# Substitutions in an antibody Fv against a bacterial SCP2 domain

The target was an SCP2 domain-containing protein from Pseudomonadota: MTKQELVAKMQENQAWLPGKTVKLDFGGDEGAVLLDGKNNQVSESGDGAADTTIKVSWADWEAMANGQLDGMTAFMTGKLKVEGDMSNAMQLQGVLAKLR

The starting Fv was: VH: QVQLQQSGPRLVRPSQTLSLTCAISGDSITAKYLIWSWIRQSPSRGLEWLGRTFYLEGWRNDYAVSVKSRITVNPDTSRNQFTLQLNSVTPEDTALYYCARAQMEDFKILFVYWGQGTLVTVSS VL: QSALTQPASVSGSPGQSITISCTGTSSDIGSGMLVSWYQQHPDKAPKVLLYDVSKRPSGVSSRFSGSKSGNTASLTISGLQAEDQADYHCSSLDPSSQQVFGGGTKLTVL

Predicted starting complex, target first:
């Protein structure tokens, strides 16, 4: 799955938290995706603050999407890092489950 | 049904190594999402987390910054137990030591099962 | 270092409500890190009282409630009873996965 395909799928499934902003930051050339619950949109993002930033490599993200790596394991092993409001990362797990 | 049974000496001399053992029954030390921790308690510092060991894509250890240079927590899968080793102790390490099982869930760590506690005195 | 600050002691009479505060920093409680509370009677290990700021495990009375505002979490005990006399500890996980505890609060029921 490409990043553009991910953005489109997230937009279709309304993959955001109402009233909150969450950035998925894949780092390096992979960039980031913004889940904008204030404007009800998903976009590719390189800039700007979010209420929560989730830093995870694209490879680890793919492993999570494939069910090969769960979010708690990724967090405790240092593969996933959360900046800002941690409760949004918790709530986002349920929202992202809809993508499968 | 889950029980944590502690053992080890109650008196340790300054500069020596404090060693405690926590034997686990009712769970496997390699169970996914379980964390095996050492926590101590003293009147001056209250509860103080020291470190943990857990099996998640291999063995992992995390240690409190305050003791990181002196602490080792070792799992023993064959005996289903884990140990605390705290090197170069001083009287400031006198405390009631607990082992505890924590559960990882939804980005939180909860200490539901505790050992009976071992009061360790560091004195000459 | 992030340490969680609690009052050393609080007291109340049976039937009253009391509140115990737990103050941290913008990098732990203020950043949305979840807070747990532990009750500890004399000569006993701590027992989980509240988790995720305000959630009660099965078997914990609804007289115990929790909240958070800014960098401060609060435990409220309503309808105070003699058996509530104990030490109370708050705890949180910091962004570096370090477990932090407050200094503890001794509750005396008069």
């Amino acid at each position: 799955m490409t990043k553009q395909e991910l953005v489109a799928k997230m937009q279709e499934n309304q993959a955001w938290l109402p009233g909150k902003t969450v950035k998925l930051d894949f780092g390096g050339d992979e960039g980031a995706v913004l889940l904008d619950g204030k404007n009800n949109q998903v976009s590719e993002s390189g800039d700007g603050a979010a209420d929560t930033t989730i830093k995870v490599s694209w490879a680890d993200w793919e492993a999570m999407a494939n069910g090969q790596l769960d979010g708690m394991t990724a967090f405790m092993t240092g593969k996933l890092k959360v900046e800002g409001d941690m409760s949004n990362a918790m709530q986002l797990q349920g929202v992202l489950a809809k993508l499968r | 049904q889950v029980q944590l049974q502690q053992s080890g000496p109650r008196l340790v001399r300054p500069s020596q190594t404090l060693s405690l053992t926590c034997a686990i029954s009712g769970d496997s030390i390699t169970a996914k999402y379980l964390i095996w921790s050492w926590i101590r308690q003293s009147p001056s510092r209250g509860l103080e987390w020291l470190g943990r060991t857990f099996y998640l894509e291999g063995w992992r250890n995390d240690y409190a910054v305050s003791v990181k240079s002196r602490i080792t927590v070792n799992p023993d899968t064959s005996r289903n137990q884990f140990t605390l080793q705290l090197n170069s102790v001083t009287p400031e390490d006198t405390a009631l030591y607990y082992c505890a099982r924590a559960q990882m869930e939804d980005f939180k760590i909860l200490f539901v099962y505790w050992g009976q506690g071992t009061l360790v005195t560091v004195s000459s | 270092q992030s340490a969680l600050t609690q009052p050393a002691s609080v007291s109340g009479s049976p039937g009253q409500s009391i509140t115990i505060s737990c103050t941290g920093t913008s990098s732990d409680i203020g950043s949305g890190m979840l807070v747990s509370w532990y009750q500890q009677h004399p000569d006993k290990a701590p027992k989980v009282l509240l988790y995720d700021v305000s959630k009660r495990p099965s078997g914990v009375s609804s007289r115990f409630s929790g909240s958070k505002s800014g960098n401060t979490a609060s435990l409220t005990i309503s309808g105070l009873q003699a058996e509530d006399q104990a030490d109370y500890h708050c705890s949180s996980l910091d962004p570096s996965s370090q477990q932090v505890f407050g200094g503890g609060t001794k509750l005396t029921v008069l």

The site was largely helical and hydrophobic, built around target M72, F75, M76, M86 and M90, with T73, T77 and Q93 adding polar groups. Numbering runs sequentially along each chain, and Fv residues are labelled heavy or light. Nothing was measured; all structures and outcomes were computed. Each step modified the best design so far, called the template.

## Step 1: heavy R60Y/light M33W

With heavy R60Y/light M33W, the predicted complex seemed far more tightly bound, and this variant became the template. Light W33 kept the methionine's contact with target M86 and added F75, while heavy Y60 lay against target T77 as the arginine had. Light S97 also reached target F75, although heavy Y33 left target D70 and heavy E57 lost its salt bridge to target K79. The broad indole plausibly covered the hydrophobic surface better, but either substitution could have contributed.

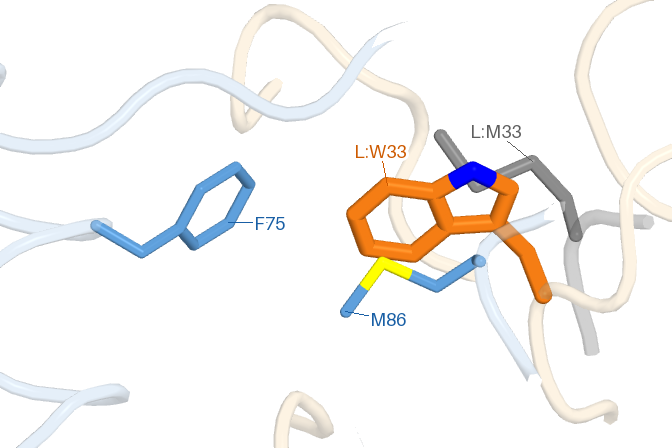
Light M33W beside target F75 and M86, with the old side chain gray, the new one orange and target residues blue. Each close-up shows one of several predicted models, with close polar atoms joined by dashes; the text follows the consensus of the predictions, so the two can differ.

## Step 2: light D94I/P95S

In predicted binding, light D94I/P95S was impaired. Both original residues had grazed target F75, and the proline V82 too, whereas neither replacement held a steady contact. Heavy K32 gained a salt bridge to target D70, and heavy Y33 met target D70 and M72. However, heavy R52 and I109 left target M76 and heavy F107 left target G71, suggesting an unhelpful shift in pose.

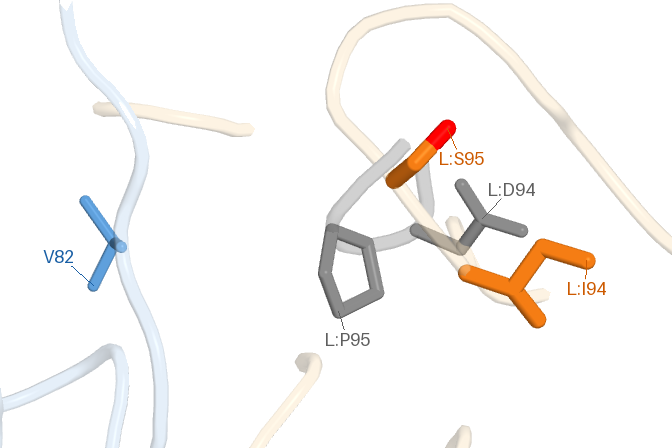
Light D94I/P95S with target V82.

## Step 3: heavy F54I/light W33M

Against the template, heavy F54I/light W33M was computed to be far worse. Heavy I54 still met target M76, as the phenylalanine had. Light M33 retained target M86 but lost F75, and the backbone hydrogen bond between light S31 and target M86 disappeared. The indole may have helped seat that loop.

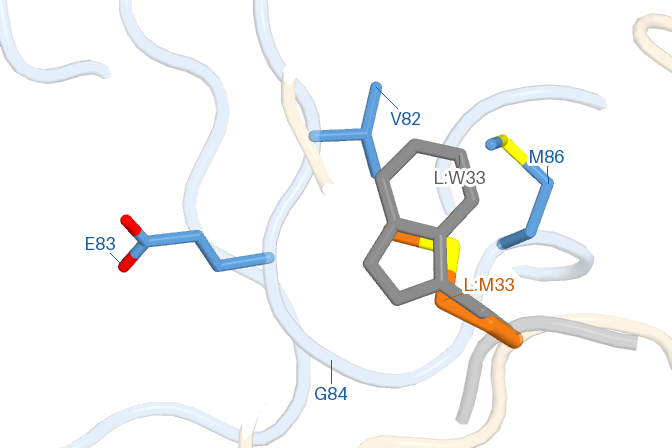
Light W33M near target V82, E83, G84 and M86, with the old binder laid onto the new pose.

## Step 4: heavy F107N/light W33P

In short, the prediction for heavy F107N/light W33P was much worse. Heavy F107 had spanned target G71, M72, F75, M86 and M90; the small, polar asparagine reached only M90. At light 33, proline traded target F75 and M86 for S87 and M90. New contacts from heavy F54 to target T77 and light P95 to target M86 apparently could not make up for two aromatic side chains.

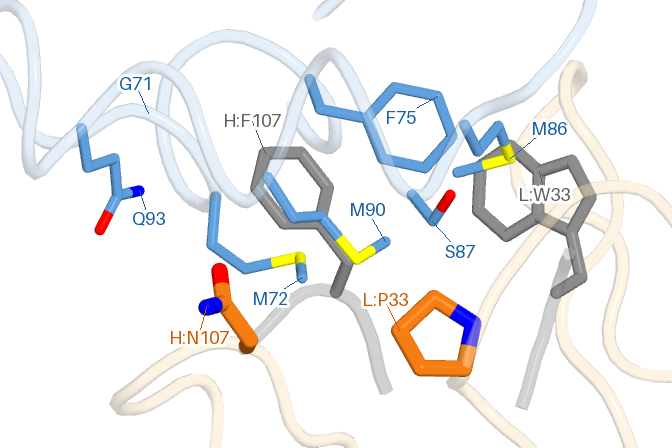
Heavy F107N/light W33P among target G71, M72, F75, M86, S87 and M90.

## Step 5: heavy F107Y/light W33M

With heavy F107Y/light W33M, the modelled complex seemed far more loosely bound. Heavy Y107 preserved the phenylalanine's contacts and added packing and a hydrogen bond with target Q93, while light M33 again fell short of target F75. That was the visible loss, though a cost from the hydroxyl could not be excluded.

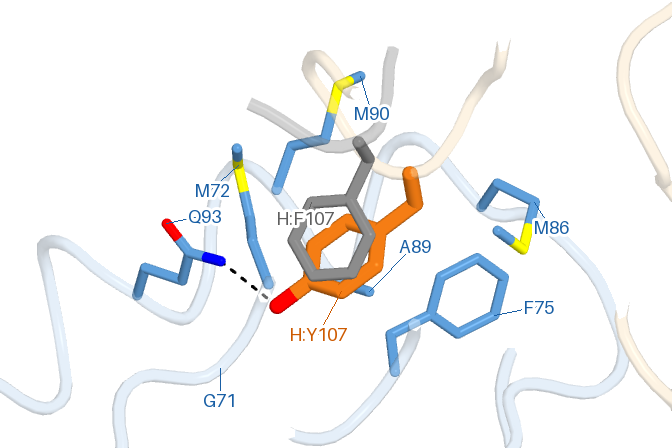
Heavy F107Y among target M72, F75, M86, M90 and Q93.

## Step 6: heavy L56Y/light P95S

Predicted binding improved with heavy L56Y/light P95S, and both were carried forward. Where heavy L56 had touched only target T73, the longer tyrosine also reached L69 and T77, and heavy F54 picked up target T77 as well. Light S95 still brushed target F75 but lost the proline's faint contact with V82. Wider coverage by heavy CDR2 seemed the likelier explanation, although the tyrosine was not tested alone.

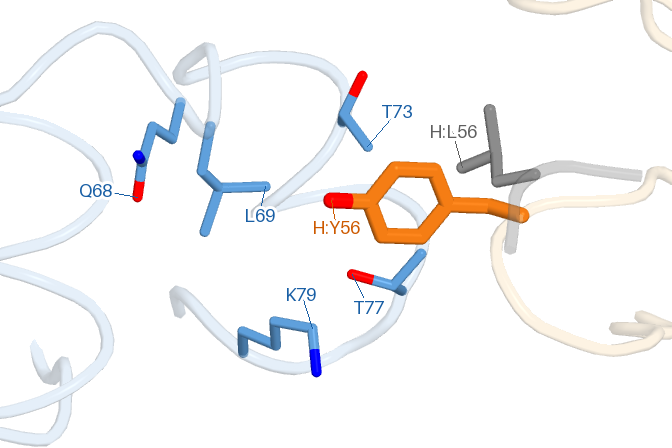
Heavy L56Y beside target L69, T73 and T77.

## Step 7: heavy Y56V/F107Y

Relative to the new template, heavy Y56V/F107Y was predicted to be far worse. The short heavy V56 kept target T73 but gave up L69 and T77, and heavy F54 also left that threonine. Heavy Y107 hydrogen-bonded to target Q93 but lost G71 and M72, so packing thinned under both loops.

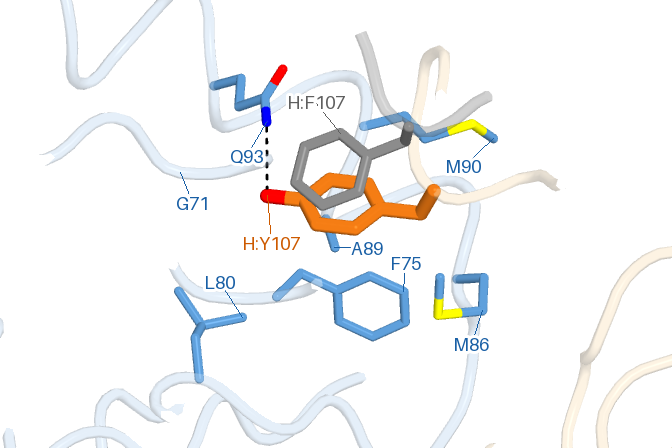
Heavy F107Y with target G71, F75, M86, M90 and Q93.

## Step 8: heavy Y56V/light W33M

In a word, the computed result for heavy Y56V/light W33M was worse. Valine again held only target T73, and methionine kept target M86 without F75 or M90. Both losses fitted a preference for broad rings, but the contacts did not explain why the penalty was milder than in steps 5 and 7.

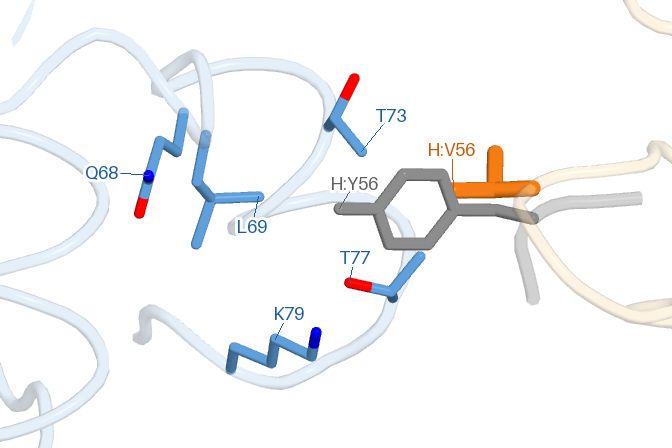
Heavy Y56V beside target L69, T73 and T77.

## Step 9: heavy K108W/light S97Y

With heavy K108W/light S97Y, the predicted complex seemed much more loosely bound. Heavy K108 had skimmed target M72, and tryptophan found no stable partner. Light Y97 stayed on target F75 and added a hydrogen bond to the L80 backbone, while heavy F107 lost target G71. The extra bulk may have disturbed the fit, but these changes hardly accounted for so large a drop.

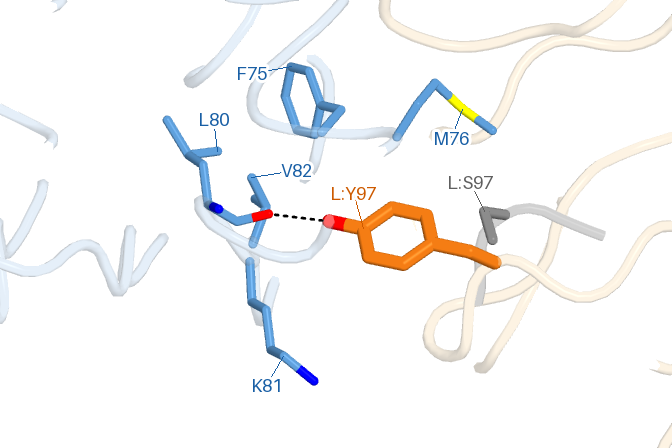
Light S97Y near target F75, M76 and L80.

## Step 10: heavy D106L/light W33I

In modelled binding, heavy D106L/light W33I was severely impaired. Heavy L106 remained peripheral, grazing target Q93 as well as the aspartate's M72. Light I33 held target M86 but lost F75 and M90. Although light S31 gained a hydrogen bond to target D85, heavy Y56, heavy F107 and light L34 lost target T77, G71 and M90 respectively, suggesting widespread loosening.

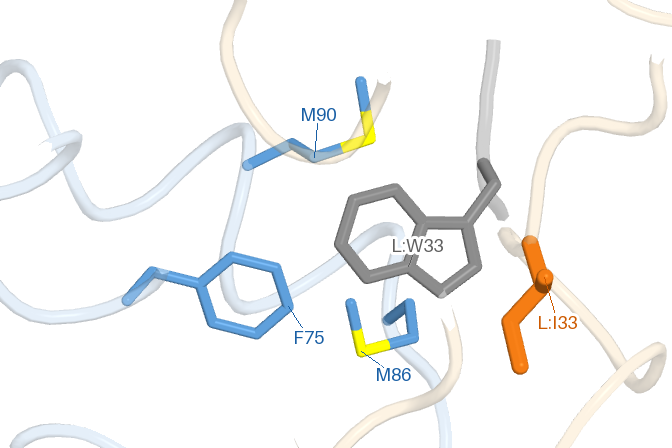
Light W33I with target F75, M86 and M90.

## Step 11: heavy R52F/F107N

Compared with the template, heavy R52F/F107N was predicted to be far worse. The arginine had rested on target M76 and the phenylalanine across the hydrophobic centre. The variant could not be placed reliably, so its contacts could not be read.

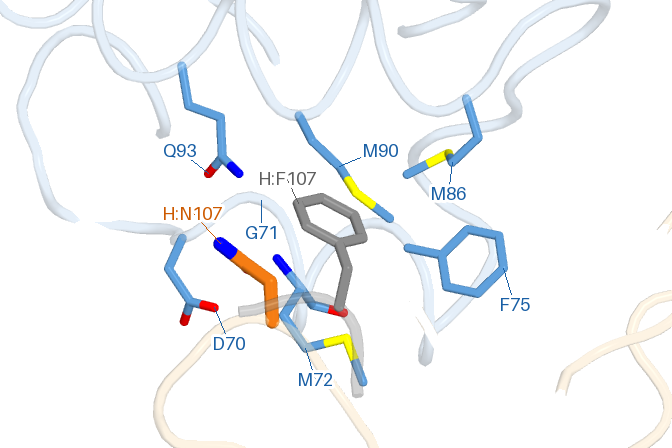
Heavy F107N near target M72, F75, M86 and M90, with the variant laid onto the template's pose.

## Step 12: heavy Y60T/F107L

For heavy Y60T/F107L, the one-word prediction was worse. Threonine only brushed target M76 and T77, where tyrosine had packed against T77. Leucine kept target M86 and M90 and added S87, but lost G71, M72, F75 and Q93; light L34 also left target M90. Hydrophobicity without a ring's reach seemed insufficient at heavy 107.

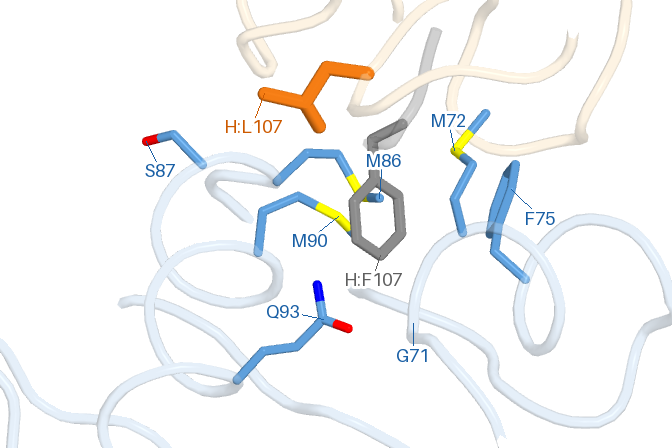
Heavy F107L among target M72, F75, M86, S87 and M90.

## Step 13: heavy Y33P/F107Y

With heavy Y33P/F107Y, the modelled complex seemed about as tightly bound, and the template was retained. Proline gave up only glancing contacts with target D70 and T73. Heavy Y107 kept the phenylalanine's partners except target Q93, and this time hydrogen-bonded to the G71 backbone. Tyrosine could apparently be accommodated here, depending on the accompanying substitution.

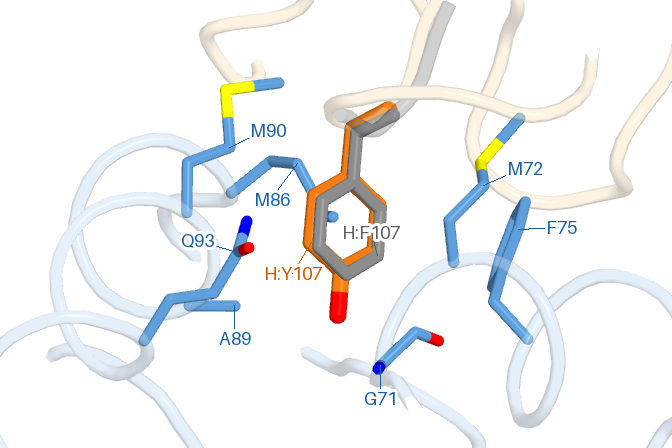
Heavy F107Y with target G71, M72, F75, M86 and M90.

## Step 14: heavy F107W/I109L

In predicted binding, heavy F107W/I109L was improved, and it became the template. Heavy W107 covered target G71, M72, F75, M86 and M90, dropping only Q93. Heavy L109 added target M72 to the isoleucine's M76 contact, and heavy Y60 gained a hydrogen bond to target K79. Together the substitutions may have fitted the flexible methionines more snugly.

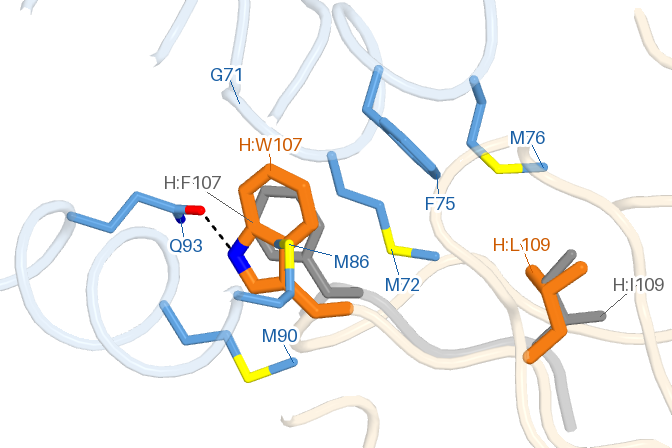
Heavy F107W/I109L among target G71, M72, F75, M76, M86 and M90.

## Step 15: heavy K108N/light W33P

Against that template, heavy K108N/light W33P was computed to be worse. Asparagine, like lysine, scarcely reached target M72. Proline again exchanged target F75 and M86 for S87 and M90, making loss of the indole the likelier cause.

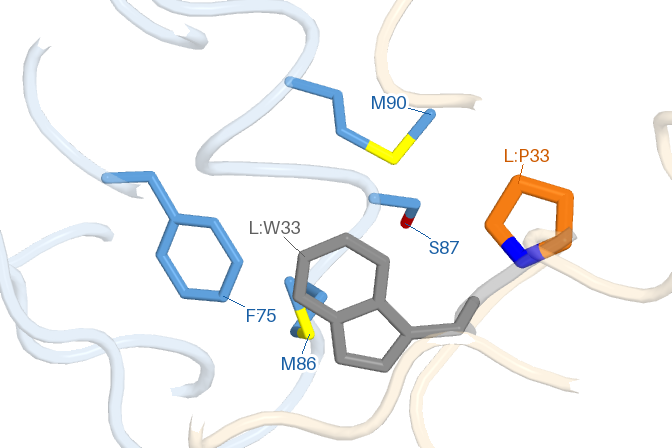
Light W33P with target F75, M86, S87 and M90.

## The resulting design

The best design came from step 14 and was predicted to bind far better than the start. It carried heavy L56Y/R60Y/F107W/I109L and light M33W/P95S, and its interface was modelled with confidence.

Its sequence was: VH: QVQLQQSGPRLVRPSQTLSLTCAISGDSITAKYLIWSWIRQSPSRGLEWLGRTFYYEGWYNDYAVSVKSRITVNPDTSRNQFTLQLNSVTPEDTALYYCARAQMEDWKLLFVYWGQGTLVTVSS VL: QSALTQPASVSGSPGQSITISCTGTSSDIGSGWLVSWYQQHPDKAPKVLLYDVSKRPSGVSSRFSGSKSGNTASLTISGLQAEDQADYHCSSLDSSSQQVFGGGTKLTVL

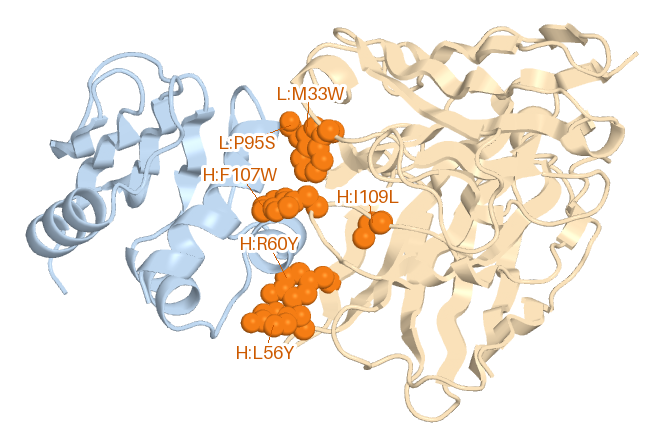
The final complex, with the target pale blue, the binder pale orange and side chains that differ from the start as orange spheres.

## What the target wants

The predictions favored broad aromatic side chains on the methionine-rich patch around target F75: tryptophan at light 33 and a ring at heavy 107, best as tryptophan paired with heavy L109. Tyrosines at heavy 56 and 60 suited the more polar flank around target T73, T77 and K79. In support, heavy R52, F54 and M104 covered target M76, light L34 and S97 met target M90 and F75 respectively, and light S31 made a backbone hydrogen bond with target M86.

Because substitutions came in pairs, these individual preferences remained inferences. The predictions disfavored variants with smaller, nonaromatic residues at light 33 or heavy 54, 56, 60 and 107, as well as light D94I/P95S and added bulk at heavy 108 with light 97. An extra hydrogen bond or salt bridge did not rescue variants that gave up hydrophobic packing.